Substitutions in a nanobody designed against PaREP6

The target is PaREP6 from Thermoprotei, with the sequence: MEEYLKELEKAREFRRRMADWKYIESRPEPLKTALKLLVETGDLWYSATMTGIPVDLLNEERIKAKIPLTVI

The starting nanobody, numbered sequentially along its chain, is: ELQLVESGGGLVQAGGSLTVSCAASGDISRYLEMGWSRQAPGKERELVAEISRGGNTNYADTVKGRFTISRDNAKNTLYLQMNSLKPEDTAMYYCAALSPRPLPDGDVHWGQGTQVTVSG

Computed backbone of the complex, before any changes:
């Protein structure tokens, strides 16, 4: 259990570090909020659902924002 | 379930080139994204390259300018062209696809990998 939680935190920290915050801050709402939620959760469908952004659009924006979905 | 099978790995000399391929069992045009990751012995898996359904790409800084990701939706195949290979590129290379909808077991499909070994 402790190892699982540490891996989740490592992944969140990695997303925060890799993300292009200048790009994210440039985006209009609700997309800016969706991208920030994605950085925090790593959950594409949750982030899209909570903000009303189509998941396909959010994923395209994620790549431009440099937010990873894979764990190093 | 989508199955991904990598191929094209092998032994290559430093400075050489190699193309690895990923054959998918289904229609890859439906997936939000595909990508290549790699894992060297004793290291964590790292993203190498990714390509979205819309064609947006991203590369790890360590491979930028040397590697090119591409896909052929008609052949259901993802490619990674690797040029100017270095010993540091030695790793097991994995293909991945991001599911078009949430799944109970997770959202990413992984292949079993193909070994690339760069000597020199």
């Amino acid at each position: 259990m402790e190892e699982y939680l540490k891996e989740l935190e490592k992944a969140r920290e990695f997303r925060r570090r890799m993300a292009d915050w200048k790009y994210i801050e440039s985006r209009p709402e609700p997309l800016k909020t969706a991208l920030k939620l994605l950085v925090e959760t790593g959950d594409l469908w949750y982030s899209a659902t909570m903000t009303g952004i189509p998941v396909d659009l959010l994923n395209e924006e994620r790549i431009k924002a440099k937010i990873p979905l894979t764990v190093i | 379930e989508l199955q991904l099978v990598e191929s094209g790995g092998g032994l290559v000399q430093a400075g050489g080139s190699l193309t690895v391929s990923c054959a998918a069992s289904g229609d890859i045009s439906r997936y939000l994204e595909m990508g290549w990751s790699r894992q060297a012995p004793g290291k964590e898996r790292e993203l190498v390259a990714e390509i979205s359904r819309g064609g947006n790409t991203n590369y790890a800084d360590t491979v930028k300018g040397r590697f090119t990701i591409s896909r052929d939706n008609a052949k259901n195949t993802l490619y990674l062209q690797m040029n100017s290979l270095k010993p540091e590129d030695t790793a097991m290379y994995y293909c991945a696809a991001l599911s078009p909808r949430p799944l109970p077991d997770g959202d990413v499909h992984w292949g079993q990998g193909t070994q690339v070994t760069v000597s020199g």

All structures and outcomes described here are computed, and nothing said about binding has been measured.

(1) The candidate N56D, in CDR2, ranks lower than the starting design, which remains the template (the best design so far). Binder N56 hydrogen-bonds to target E60 and rests against target I63 and K64. With aspartate, the complex cannot be modelled reliably. A plausible cause is that a hydrogen-bond donor gives way to a negative charge beside an acidic target residue.

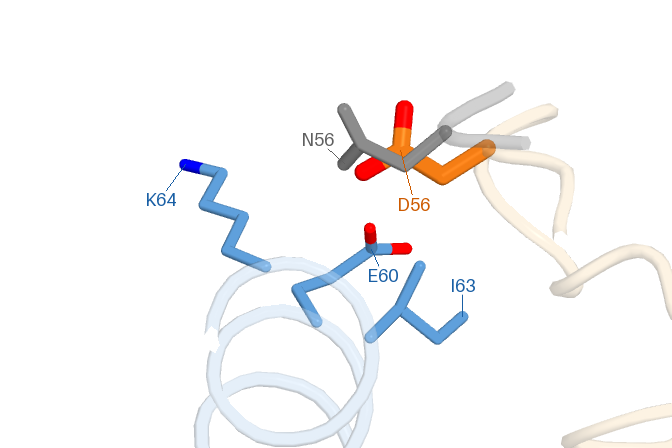
Binder N56D is shown with target E60, I63 and K64, the old side chain in gray, the new one in orange and the target residues in blue. Each close-up shows one of several predicted models, with close polar atoms joined by dashes; the text goes by what most predictions agree on, which may be fewer bonds.

(2) Predicted affinity falls with E50D, also in CDR2, and the template is unchanged. Binder E50 forms a salt bridge with target R62, whereas the candidate has no dependable placement on the target. Aspartate keeps the charge but is one methylene shorter, so it may reach the arginine less comfortably.

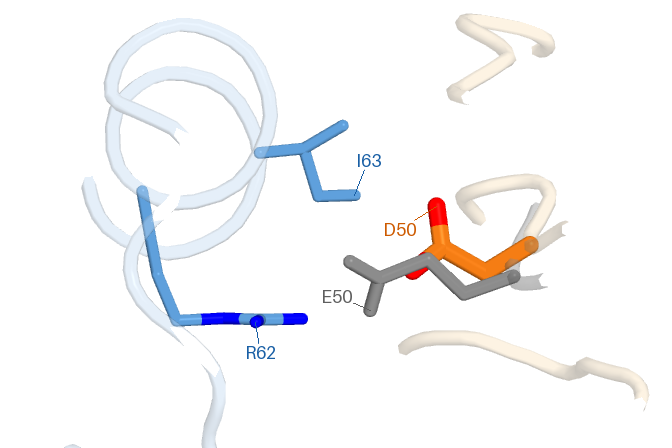
Binder E50D is shown with target R62 and I63.

(3) E33A, in CDR1, ranks far higher and becomes the template. The salt bridge from binder E33 to target R62 is lost, and alanine only grazes target N59, R62 and I63. Meanwhile, binder E50 gains contact with target I63, and binder N58 with target K66. Since E50 already pairs with R62, a second carboxylate may cost more in crowding and burial than it returns.

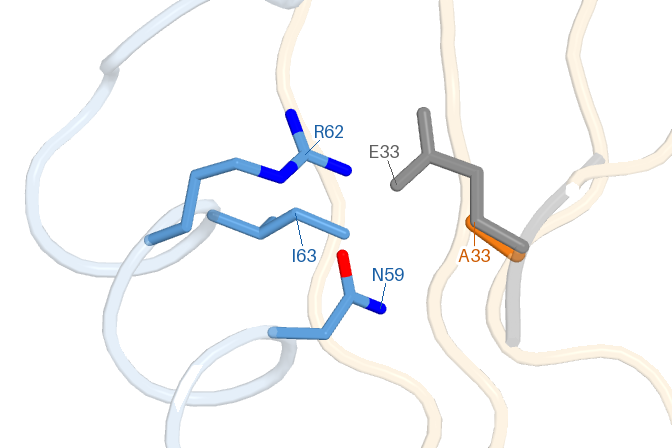
Binder E33A appears with target N59, R62 and I63.

(4) The CDR2 pair G54R/N58L comes out ahead in the prediction and is carried forward. Binder R54 keeps the glycine's backbone hydrogen bond to target E60 and now also lies against that residue. Where binder N58 met target K66, leucine contacts I63, K66 and P68. Framework L47 settles onto target F14, M18 and P68, while binder E50 leaves target I63. Broader nonpolar contact probably helps, but neither substitution is tested alone.

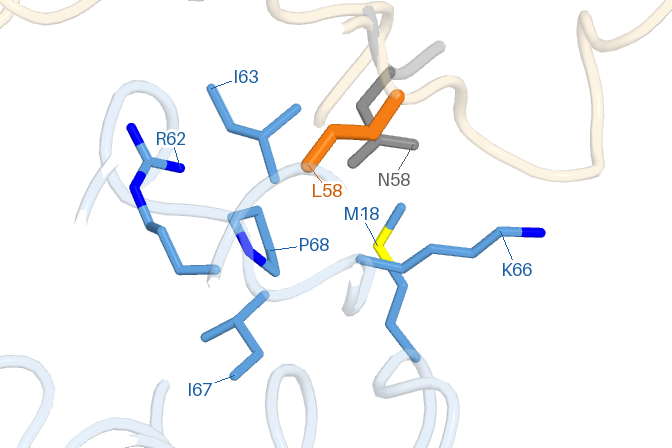
Binder N58L is drawn with nearby target residues, including I63, K66 and P68.

(5) S52D, in CDR2, is computed to be strongly unfavorable and is not kept. Binder S52 hydrogen-bonds to target E60 and touches target I63; aspartate retains only the I63 contact. Binder R54 and N56 lose their hydrogen bonds to E60 as well, and N56 parts from target K64. Repulsion between carboxylates would explain why the whole cluster comes apart.

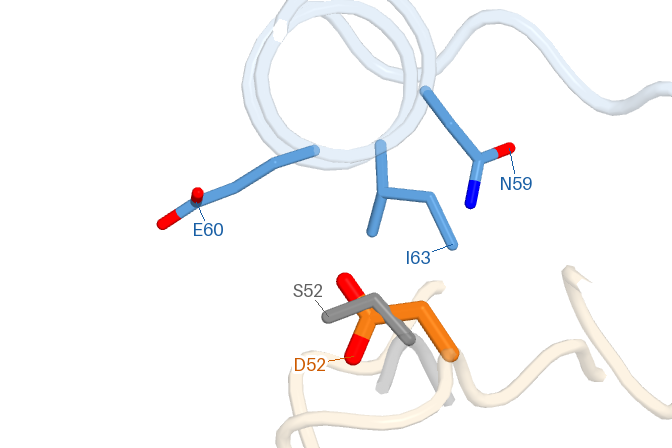
Binder S52D is shown with target N59, E60 and I63.

(6) With R53K, in CDR2, predicted affinity is essentially unchanged, and the template keeps arginine. Both side chains form a salt bridge with target D56, and the lysine candidate adds a backbone hydrogen bond to target E60 without evident benefit. Either positive residue appears to serve.

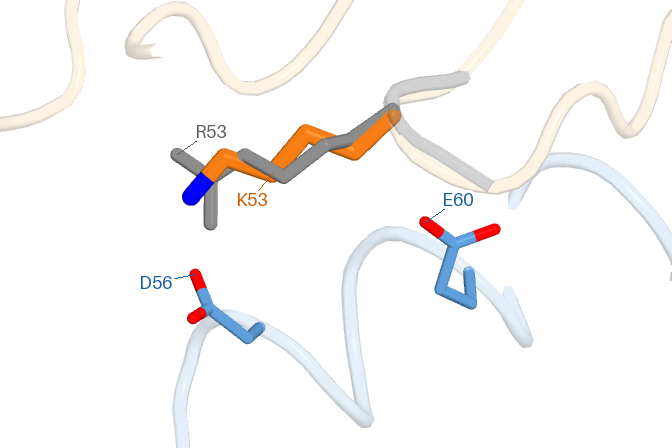
Binder R53K appears with target D56 and E60.

(7) Predicted affinity rises with R30G/R53K/S99G, which becomes the template. Binder K53 keeps the salt bridge to target D56 and adds the backbone bond to E60. Positions 30 (CDR1) and 99 (CDR3) have no persistent target contact before or after. In CDR3, the R101 backbone gains a hydrogen bond to target W45, and V108 takes over contact with target V71 from binder L47. Binder E50 and W110 lose their contacts with target T70. Because R53K alone is neutral, the glycines may help by letting the loops resettle, though their contributions are not isolated.

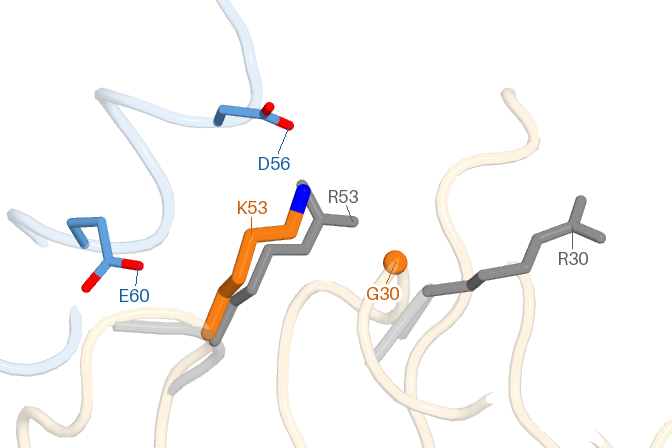
Binder R53K and R30G are shown with target D56 and E60.

(8) L58Y/R101G ranks far lower than the new template. Binder L58 sits against target I63 and K66, whereas tyrosine only brushes target M18 and I63. In CDR3, glycine loses the backbone hydrogen bond to target W45. Framework E44 loses its salt bridge to target K10, binder L47 leaves target M18, and binder K64 approaches the like-charged target K66. The aromatic ring may fit poorly and shift the nanobody, but either substitution could be responsible.

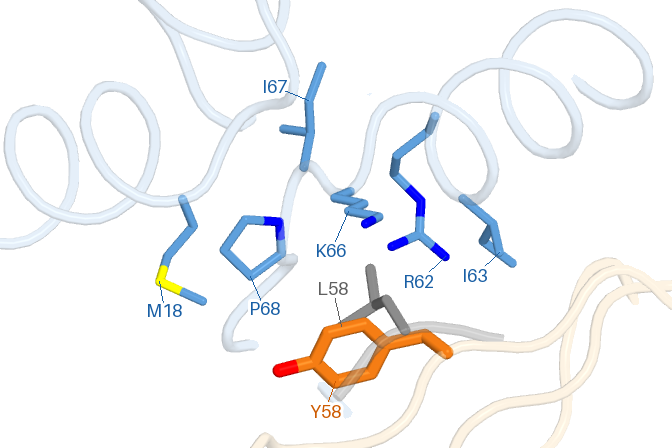
Binder L58Y is drawn with target residues including M18, I63 and K66.

(9) For E50L/N56Y/P104H, predicted affinity decreases sharply. In the template, binder E50 pairs with target R62 and hydrogen-bonds to the backbone of target L69, binder N56 bonds to target E60, and P104 in CDR3 makes no lasting contact. The candidate's placement is too uncertain to assign new contacts. Removing two polar CDR2 side chains is a likely cause, although the three effects cannot be separated.

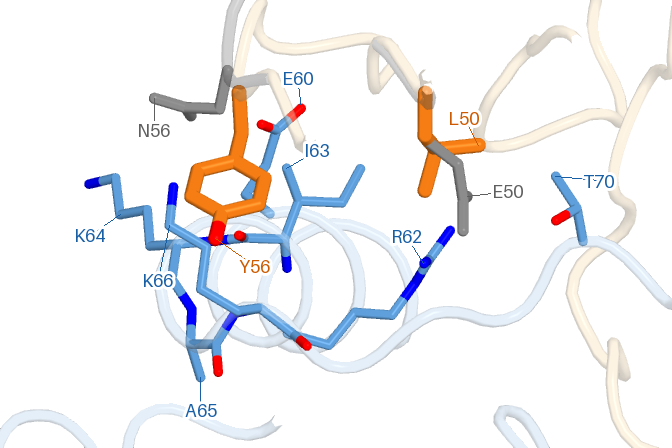
Binder E50L and N56Y are superimposed on the template's pose, with target residues including E60, R62, I63 and K64.

(10) L32V/E50L comes out far behind in the prediction. Binder L32, in CDR1, lies against target D56 and bonds through its backbone to target N59, while binder E50 engages target R62 and L69. No trustworthy arrangement emerges for the candidate. Leucine at position 50 can supply neither the salt bridge nor the side-chain hydrogen bond, and the shorter, branched valine may add to the loss.

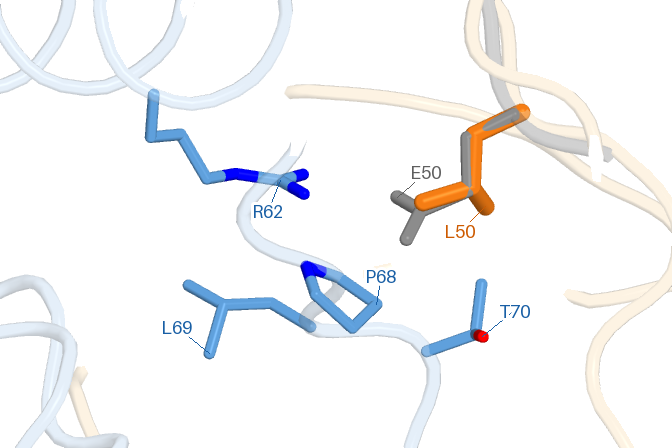
Binder E50L is overlaid on the template's pose, with target R62, P68, L69 and T70.

(11) The prediction for S52D/N56G is strongly unfavorable. Both original side chains hydrogen-bond to target E60; afterwards, D52 rests on target I63 and G56 scarcely reaches it. Binder K53 and R54 lose their backbone bonds to E60, and binder L32 leaves target D56. A new salt bridge from R54 to E60 does not compensate. As with S52D alone, the result suggests that the hydrogen bonds around this glutamate are hard to replace.

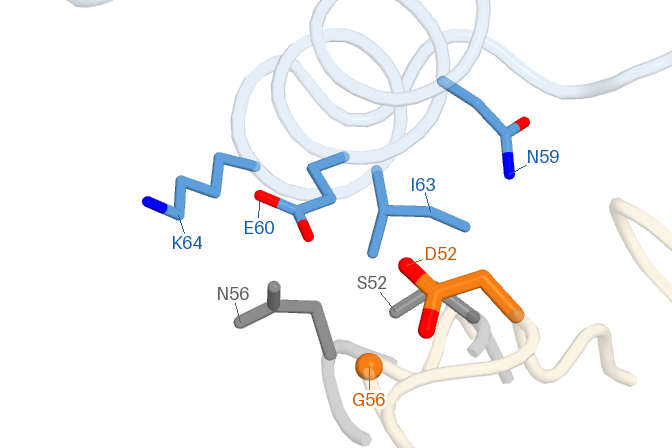
Binder S52D and N56G appear with target N59, E60, I63 and K64.

(12) L58R ranks lower than the template. Arginine keeps contact with target K66 and reaches P68, but it gives up leucine's contact with target I63 and brings a positive charge near target R62. Hydrogen bonds from binder E50 to target L69 and from binder T57 to target K66 also disappear. A nonpolar patch bordered by basic residues seems poorly suited to another cation.

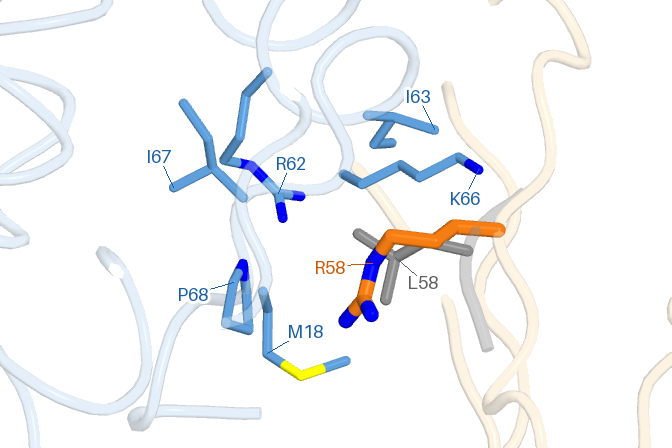
Binder L58R is shown with target residues including R62, I63, K66 and P68.

(13) Predicted affinity decreases with R54V/R101F. Valine preserves both the backbone hydrogen bond and the packing that binder R54 makes with target E60. Phenylalanine loses the backbone bond to target W45 and finds no stable partner, and binder V108 leaves target V71. Binder L98 and P102 gain contacts with target L69 and V55, respectively. These changes point toward a rearranged CDR3, although the loss of charge at position 54 may also matter.

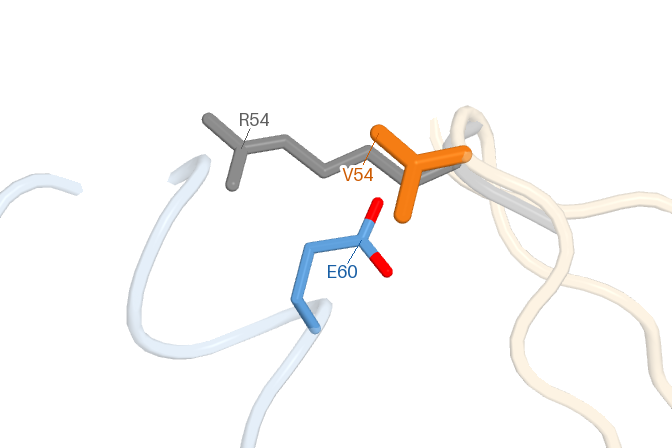
Binder R54V is shown with target E60.

(14) L58K causes a steep fall in predicted affinity. The leucine that contacts target I63 and K66 is replaced, and the candidate adopts no well-defined binding mode. As with arginine, a positive charge near target R62 and K66 is a probable liability. The contacts do not show why lysine fares worse than arginine.

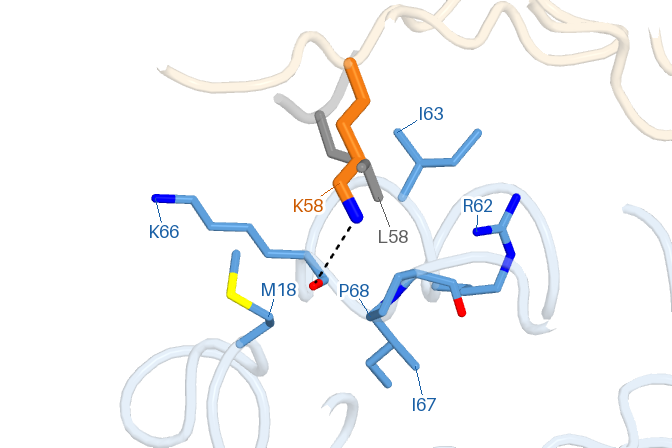
Binder L58K appears with target residues including R62, I63 and K66.

(15) A33Q ranks far lower than the template. Whereas alanine makes only glancing contact, glutamine hydrogen-bonds to target N59 and R62 and presses against target I63 and L69. However, binder L47 leaves target M18, and the backbone bonds from binder K53 to target E60 and binder T57 to target K66 are lost. Together with E33A, this suggests that a long side chain here makes its own contacts at the expense of the surrounding fit.

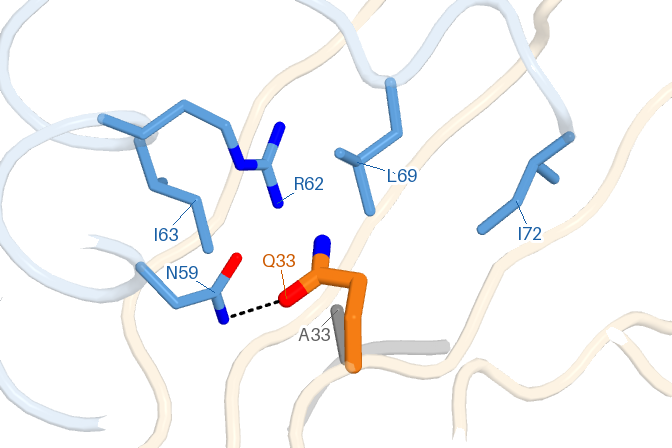
Binder A33Q is drawn with target N59, R62, I63, L69 and I72.

(16) The CDR2 candidate S52T/K53H/L58P is computed to be highly unfavorable. The template residues engage target E60, D56, I63 and K66, but the new complex is too uncertain to interpret. Threonine adds a branch beside E60, histidine is mostly uncharged and a weaker partner for D56, and proline constrains the backbone. Any of these could contribute.

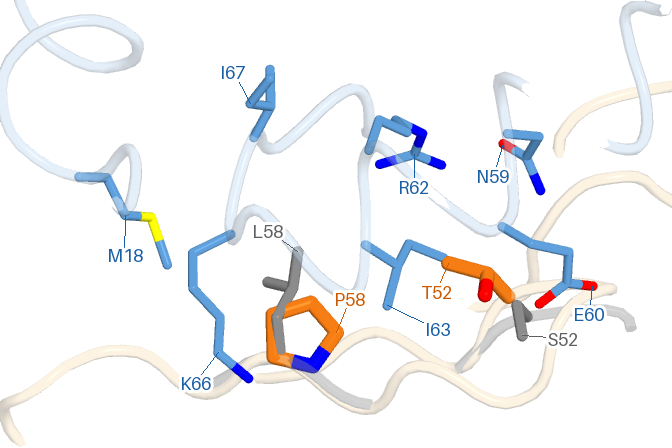
Binder L58P and S52T are placed on the template's pose, with target residues including E60, I63 and K66.

(17) K53R/Y59F ranks about level with the template and is not adopted. Arginine retains lysine's salt bridge to target D56 and backbone bond to target E60. At CDR2 position 59, phenylalanine skims target M18 just as tyrosine does, suggesting that the hydroxyl contributes little.

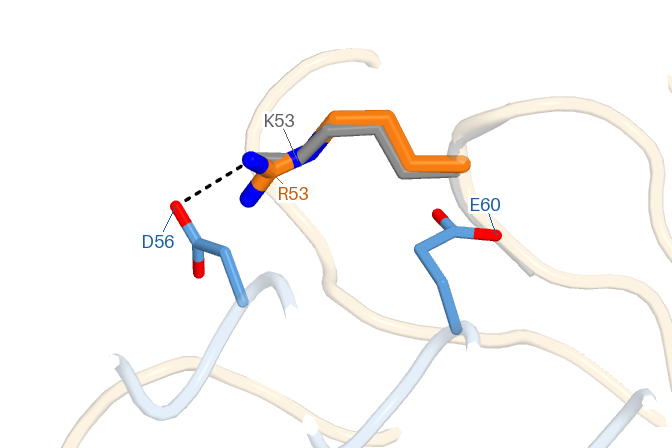
Binder K53R is shown with target D56 and E60.

(18) E50D/Y59Q falls far behind in the prediction. Aspartate keeps the bonds to target R62 and the L69 backbone, and glutamine, like tyrosine, only just meets target M18, so the local contacts do not explain the result. Elsewhere, binder L47, K53 and N56 lose contacts with target M18, E60 and K64, respectively, while new ones form with target V55, I67 and I72. The nanobody may shift to accommodate the shorter acid, or the missing aromatic ring may matter.

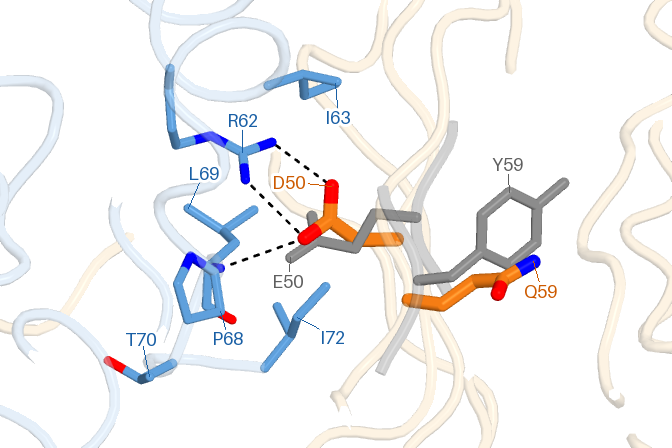
Binder E50D and Y59Q appear with target residues including R62, P68, L69 and I72.

The best design overall is candidate 7. It carries R30G/E33A/R53K/G54R/N58L/S99G, ranks far higher than the starting nanobody and has a confidently predicted interface.

Its sequence is: ELQLVESGGGLVQAGGSLTVSCAASGDISGYLAMGWSRQAPGKERELVAEISKRGNTLYADTVKGRFTISRDNAKNTLYLQMNSLKPEDTAMYYCAALGPRPLPDGDVHWGQGTQVTVSG

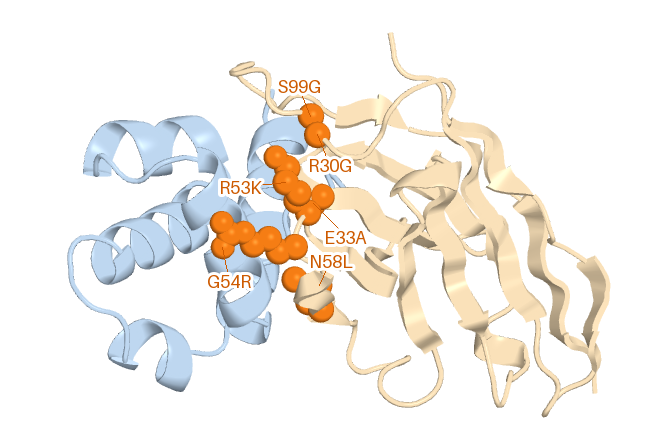
The final complex is shown with the target in pale blue, the binder in pale orange and the side chains that differ from the start as orange spheres.

Against PaREP6, the predictions favor an interface centered on CDR2. The acidic target residues D56 and E60 are best met by lysine or arginine at binder position 53 and by the neutral hydrogen-bond donors S52 and N56, supported by the backbone at positions 53 and 54. Glutamate is preferred at binder position 50, opposite target R62 and the L69 backbone, with a small alanine at position 33. Leucine suits binder position 58, against target I63 and K66, while framework L47 covers target F14, M18 and P68. CDR3 completes the interface through residues 100 to 102 at target W45 and V108 at target V71, possibly helped by glycine at position 99.

The predictions disfavor acidic residues at binder positions 52 and 56, positive charge at 58, long side chains at 33 and a shorter acid at 50. Leucine at 50, tyrosine or proline at 58 and replacements of R101 also appear unfavorable, but are tested only alongside other substitutions. An added hydrogen bond or salt bridge is not expected to help if it displaces the contacts around it.